Student: Our target is the Holliday junction resolvase RecU from Jeotgalibaca porci: MKYPSNMQNKANNNQGKIFEKLIELGCKKYARANKAFIEKIPEDFHPQKIDKTNGKATGYYKAKAQPDFQGTLQGGRSICFESKYTSADRIKSSVITKNQAECLTMHSDLGAYVGVCCQINKTVAFVPWDTWKNMKKIYGRMYITEEEAKVYQIPSPMYIDFLYLHELGVC

The starting design is a 69-residue minibinder: MKKIIFKEGDTKVILLLSPEAQKNEELAGKYFELGMDLVREIKKFAPLKEVKMRFLTPDRIDIDFEFKQ

The two are predicted to dock like this:
Amino acid sequence: MKYPSNMQNKANNNQGKIFEKLIELGCKKYARANKAFIEKIPEDFHPQKIDKTNGKATGYYKAKAQPDFQGTLQGGRSICFESKYTSADRIKSSVITKNQAECLTMHSDLGAYVGVCCQINKTVAFVPWDTWKNMKKIYGRMYITEEEAKVYQIPSPMYIDFLYLHELGVC
Amino acid sequence: MKKIIFKEGDTKVILLLSPEAQKNEELAGKYFELGMDLVREIKKFAPLKEVKMRFLTPDRIDIDFEFKQ
Repeated sequence: MKYPSNMQNKANNNQGKIFEKLIELGCKKYARANKAFIEKIPEDFHPQKIDKTNGKATGYYKAKAQPDFQGTLQGGRSICFESKYTSADRIKSSVITKNQAECLTMHSDLGAYVGVCCQINKTVAFVPWDTWKNMKKIYGRMYITEEEAKVYQIPSPMYIDFLYLHELGVC
Repeated sequence: MKKIIFKEGDTKVILLLSPEAQKNEELAGKYFELGMDLVREIKKFAPLKEVKMRFLTPDRIDIDFEFKQ
């Protein structure tokens, strides 16, 4: 094996974990200010078989359809969103699975504040779900560039301020 | 099918990637790191001889554990 795929790129995966942690700090900040109560939904390992005689076990992780972050805004409106990080200069629509997109759409149709909180290279943005799901119509492609995401740029002062655009009334 | 073999300490790790998983390395990488985190946690309690990690799709990783006797 000459060069492993991005599967073993610890630096890139660490940046995604750091980005997600900064969103969690935002959640804590909003809870202390009584602005929102938002929790991260963890990934679960699903055991299948345990064979103690042969010293073997099996199980799996599978992507959930449920959004990574879910909660309630002050006033009772639901919020849910996915978090995504890329070091590339664009983010593909396929980073949101079909099952995740269906779930986000259902929440959005019911009136929730829904989107994708992402970092594309150095730009941190909260992309509204209506923009994300319609990106082919809006941008002509199945990806959003860093420059296009700047329309939805949010502050990131040691935490991700993902309600910034909501509080400005942009959504 | 792509096969990658490496070690985590004294544990042999075999990673198998379908062509579909290879096309979405970011999503598959997320689940690979979750799987490796689980391997490290298990090693605190039980000696692992080998772990096989299989991706048919990038959004699901099936993990087979073989413990030392």

How does it sit?

Tutor: Every structure and binding outcome here is a computed prediction, with nothing measured. The binder's fourth strand pairs with the target's backbone at Gly55, Ala57, Gly59 and Tyr61. Its second helix lies against target Glu43, Phe45 and Tyr61, and reaches the helical stretch from Asn6 to Lys17.

Student: How does p.Phe32Val/p.Leu34Ile/p.Ile61Leu affect the favourability of binding?

Tutor: It is predicted to drop sharply, so the parent sequence, our best so far, stays. Binder Phe32 rested on target Met7, Leu34 on Glu43 and Tyr61, and Ile61 on Tyr61. The variant has no reliable pose, and no single swap can be blamed.

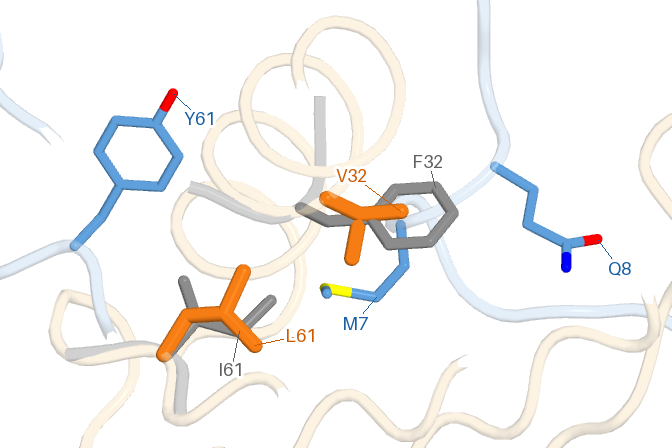
Swaps p.Ile61Leu and p.Phe32Val, overlaid on the earlier pose near target Met7, Gln8 and Tyr61, with old side chains gray, new ones orange and target residues blue. Dashes in these pictures mark polar contacts in a single prediction; only those that persist from model to model count as bonds in the text.

Student: Which way does p.Leu34Ile/p.Phe45Lys/p.Ile61Leu shift affinity?

Tutor: Upward, by prediction, making this the parent sequence. Binder Ile34 keeps the same partners, Lys45 makes no lasting contact, and Leu61 keeps its backbone hydrogen bond to target Tyr61 without packing on it. Salt bridges appear from binder Lys30 to target Asp68 and binder Asp59 to target Lys62. They may help, but the swaps share the credit.

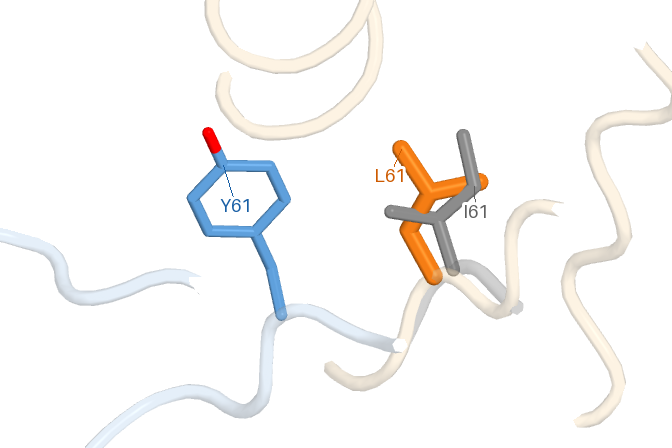
Swap p.Ile61Leu beside target Tyr61.

Student: Describe the change in affinity from p.Glu33Lys.

Tutor: Predicted affinity falls. In the parent sequence, Glu33 on the second helix forms a salt bridge with target Lys17. Lysine puts two positive charges together, a likely cause. The binder's Lys30 also loses its bridge to target Asp68.

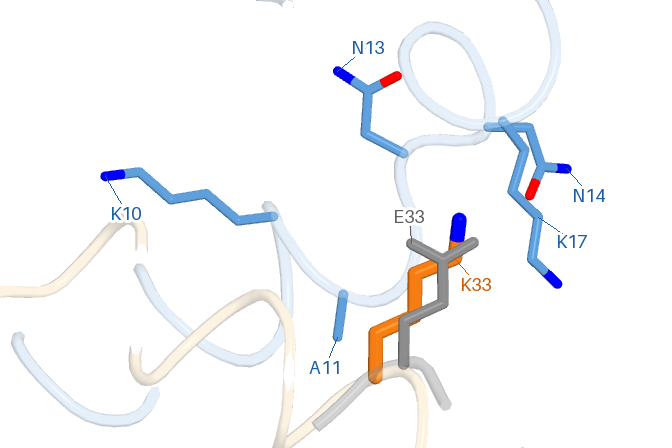
Swap p.Glu33Lys among target Lys10, Ala11, Asn13, Asn14 and Lys17.

Student: Would p.Arg60Tyr leave binding unaffected?

Tutor: No, modelled binding drops steeply. Arg60, on the pairing strand, lay against target Tyr60 and Lys62, and with tyrosine no dependable pose emerges. Perhaps a rigid ring cannot fit where a flexible chain did.

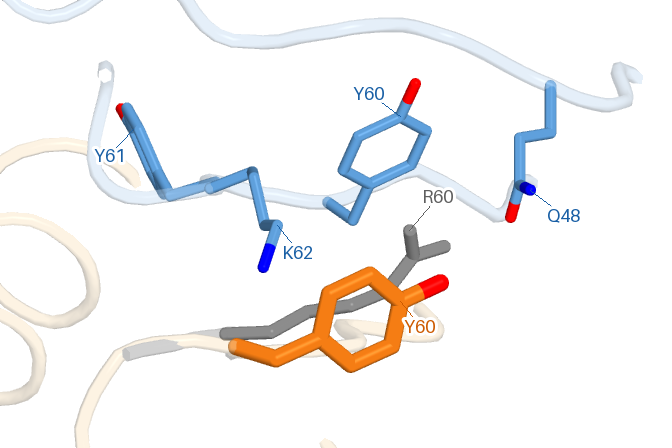
Swap p.Arg60Tyr, overlaid on the earlier pose near target Gln48, Tyr60, Tyr61 and Lys62.

Student: Does binding get worse or better with p.Lys23Ala/p.Asp64Glu?

Tutor: Better, the prediction says, and both swaps carry forward. In the first helix, Lys23 had no stable contact, while Ala23 grazes target Lys92. Binder Glu64 rests on target Thr58 as aspartate did. Removing a positive charge near a lysine could help, as could glutamate's greater comfort in strands, but the contacts settle little.

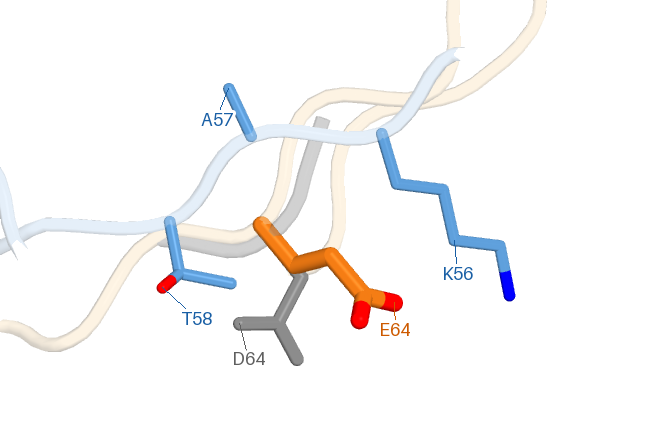
Swap p.Asp64Glu beside target Lys56, Ala57 and Thr58.

Student: How does p.Glu8Val/p.Arg60Tyr compare with the parent sequence?

Tutor: It is expected to do far worse, with no trustworthy pose. Binder Glu8, in the first strand, had no regular target partner. The loss of Arg60 from target Tyr60 and Lys62 is the likelier cause, since that swap was damaging alone.

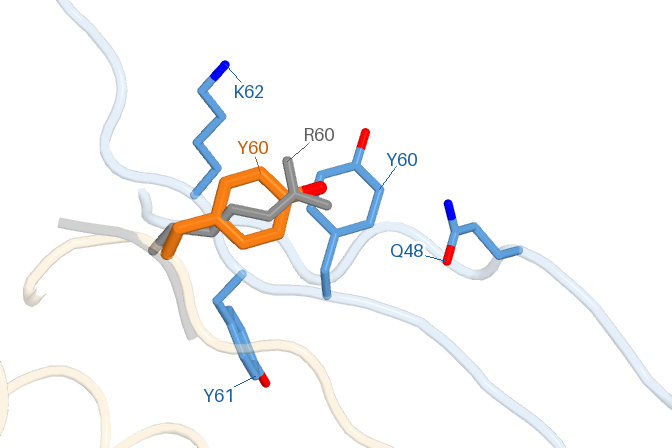
Swap p.Arg60Tyr near target Gln48, Tyr60, Tyr61 and Lys62.

Student: What does p.Glu25Val/p.Asp62Met/p.Phe67Arg do to the favourability of binding?

Tutor: It goes down a long way in the model. Binder Val25 loses glutamate's contact with target Asn6. Met62 leans on target Tyr60, which aspartate only brushed, and Arg67 keeps the backbone bond to target Gly55. The bridge from binder Asp59 to target Lys62 disappears. Lost polar contacts may matter, though the swaps cannot be separated.

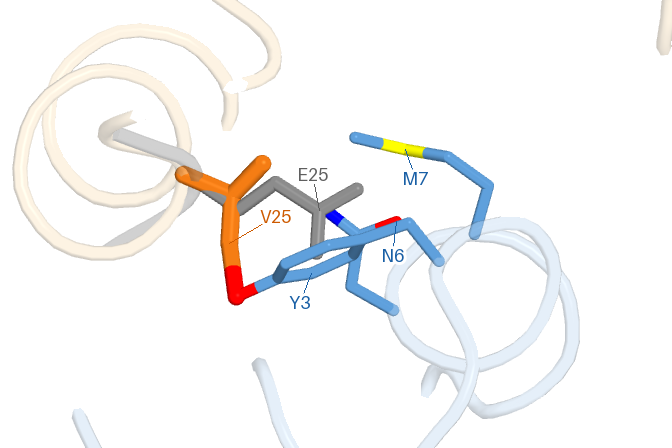
Swap p.Glu25Val near target Tyr3, Asn6 and Met7.

Student: Predict the direction for p.Ala23Phe/p.Leu27Val/p.Phe65Tyr.

Tutor: Downward; affinity likely drops greatly, and the pose becomes uncertain. Binder Ala23 and Leu27 only skimmed the target, whereas Phe65 packed on target Phe45 and bonded to Ala57's backbone. A hydroxyl might suit that greasy contact poorly, but any of the three could be responsible.

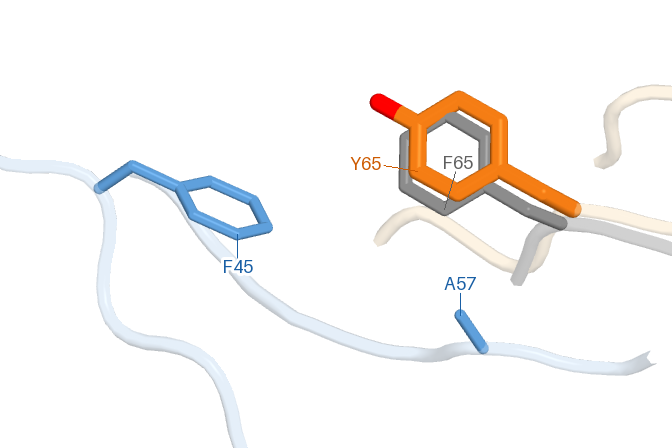
Swap p.Phe65Tyr beside target Phe45 and Ala57.

Student: What happens to affinity with p.Ala28Phe?

Tutor: Predicted affinity falls. Ala28, on the second helix, just reached target Met7. The ring finds no lasting partner, and binder Asn24 loses its hydrogen bond to target Ser94's backbone. The bulk may nudge this end of the helix out of place.

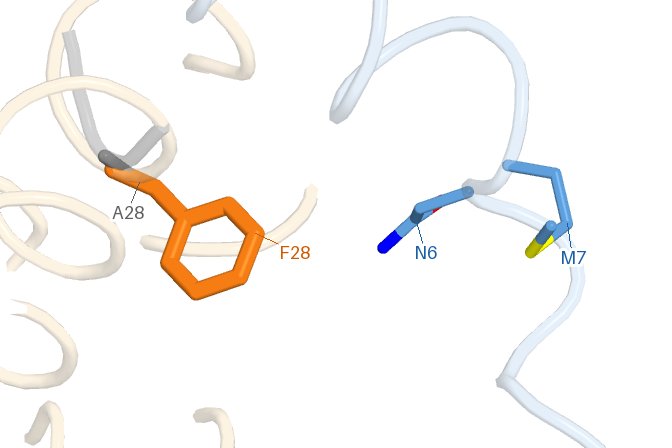
Swap p.Ala28Phe near target Asn6 and Met7.

Student: Is binding unchanged by p.Leu61Tyr/p.Gln69Ser?

Tutor: No, it is computed to fall heavily, leaving no credible pose. Binder Leu61 paired with target Tyr61, and the terminal Gln69 hydrogen-bonded to target Asn54's backbone. Tyrosine may crowd the first site, or serine may be too short for the second.

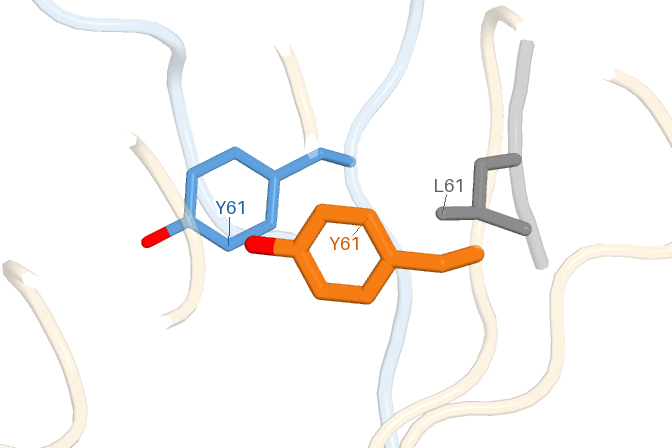
Swap p.Leu61Tyr beside target Tyr61.

Student: Is binding worse or better with p.Leu61Ile alone?

Tutor: Much worse, most likely. Restoring isoleucine keeps the backbone bond and adds packing on target Tyr61. Binder Glu64 gains a bridge to target Lys56, but binder Asp59 loses its bridge to Lys62. These contacts hardly explain so large a drop; branching next to the backbone may shift the strand.

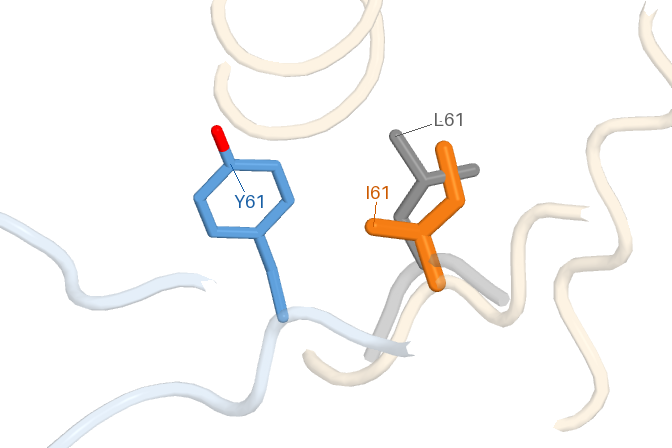
Swap p.Leu61Ile beside target Tyr61.

Student: Evaluate p.Leu17Tyr against the parent sequence.

Tutor: Its predicted binding is about the same, and leucine stays. This second-strand position trades target Met7 for Tyr3, while binder Phe32 loses Tyr3. It looks like an even exchange.

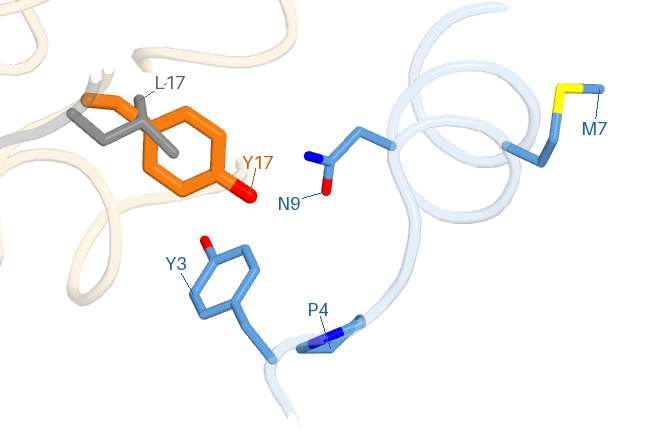
Swap p.Leu17Tyr near target Tyr3, Pro4, Met7 and Asn9.

Student: How does p.Phe32Val alone affect the favourability of binding?

Tutor: It goes up in the prediction, giving a new parent sequence. Phe32 touched target Tyr3 and Pro4, whereas valine meets Ala11. Binder Ile4 moves onto target Met7 and Gln8, and binder Phe6 onto Ala11. The smaller side chain seems to let the target's helix settle against the binder. The very first variant also carried this swap, so its value apparently depends on the surrounding sequence.

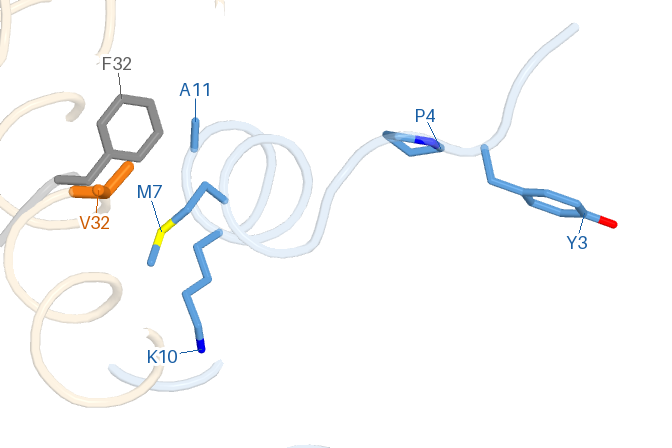
Swap p.Phe32Val near target Tyr3, Pro4, Met7, Lys10 and Ala11.

Student: Where does p.Asp37Trp send affinity?

Tutor: In neither direction; it is likely about unchanged, so aspartate stays. On the second helix, Asp37 both touched target Lys17 and formed a salt bridge with it. Tryptophan keeps only the packing, and its broad ring may make up for the lost charge pair.

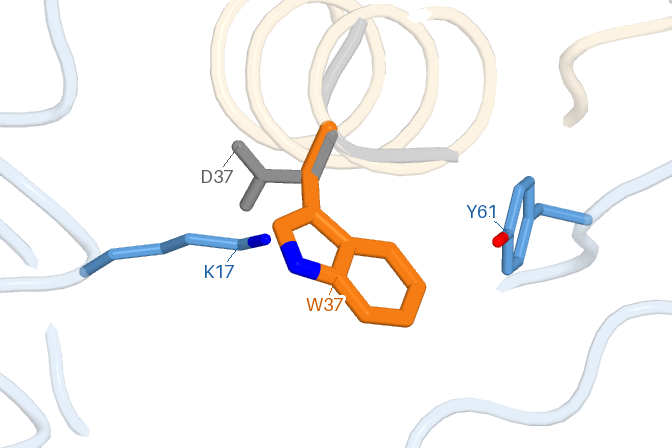
Swap p.Asp37Trp near target Lys17 and Tyr61.

Student: Describe the effect of p.Glu64Asp/p.Phe67Tyr.

Tutor: Predicted affinity falls sharply, with no convincing pose. Binder Glu64 lay on target Thr58, and Phe67 bonded to target Gly55's backbone. Both swaps could unsettle the pairing strand, though earlier designs held a pose with Asp64.

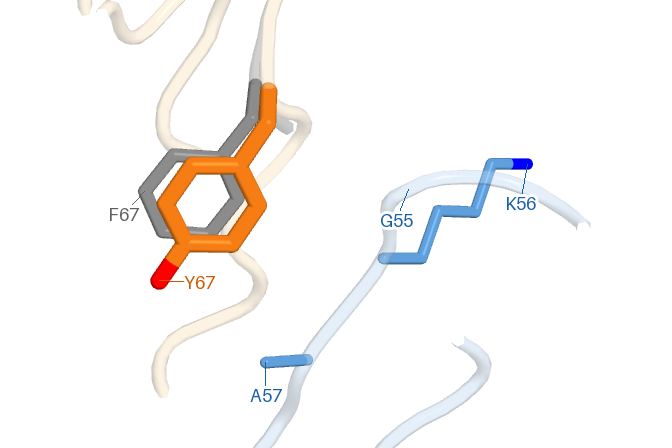
Swap p.Phe67Tyr beside target Gly55, Lys56 and Ala57.

Student: Would p.Glu25Pro/p.Leu61Ile leave binding as it is?

Tutor: No, expected binding drops greatly and the pose is unresolved. Binder Glu25 hydrogen-bonded to target Asn6 and touched Met7, and proline cannot make that side-chain bond. However, replacing Leu61, the partner of target Tyr61, with isoleucine was already costly alone, so proline's share is unknown.

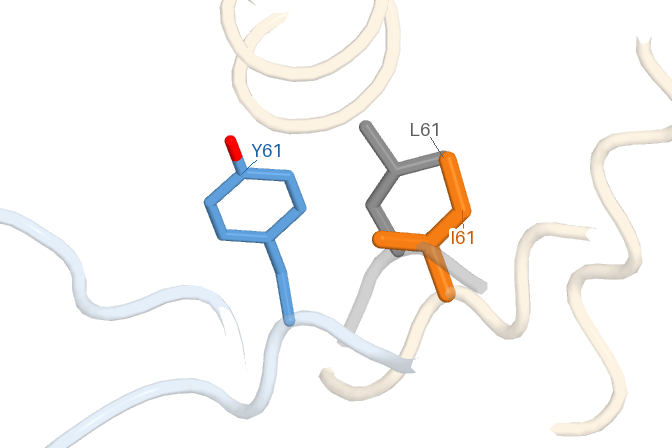
Swap p.Leu61Ile next to target Tyr61.

Student: Which design is best overall?

Tutor: The one carrying p.Lys23Ala/p.Phe32Val/p.Leu34Ile/p.Phe45Lys/p.Ile61Leu/p.Asp64Glu. It is predicted to bind far better than the start, with a confidently modelled interface: MKKIIFKEGDTKVILLLSPEAQANEELAGKYVEIGMDLVREIKKKAPLKEVKMRFLTPDRLDIEFEFKQ

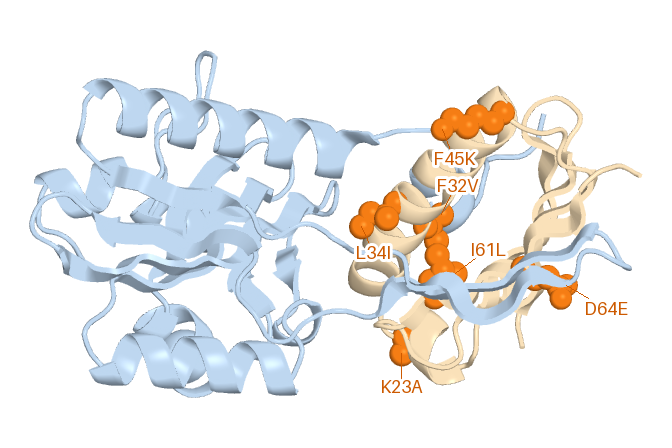
The final complex, with the target pale blue, the binder pale orange and side chains that differ from the start as orange spheres.

Student: What does this target want from a binder?

Tutor: The predictions favor a strand paired along target Gly55 to Ala63, with flexible arginine at binder position 60 and leucine at 61. They retain Glu64 and Phe67, though neither was tested alone. Binder Tyr31, Ile34, Leu38, Ile63 and Phe65 give hydrophobic cover to target Phe45 and Tyr61, while small side chains at binder 28 and 32 seem to suit the target's helix around Met7 and Ala11.

Around that core, the favored design pairs binder Lys30 with target Glu43 and Asp68, Asp59 with target Lys62, and Glu25 with target Asn6, and keeps acidic Glu33 near the target's lysines. Binder positions 17 and 37 tolerate the aromatics tried, without gain. The predictions argue against lysine at 33, phenylalanine at 28, tyrosine at 60 and isoleucine at 61.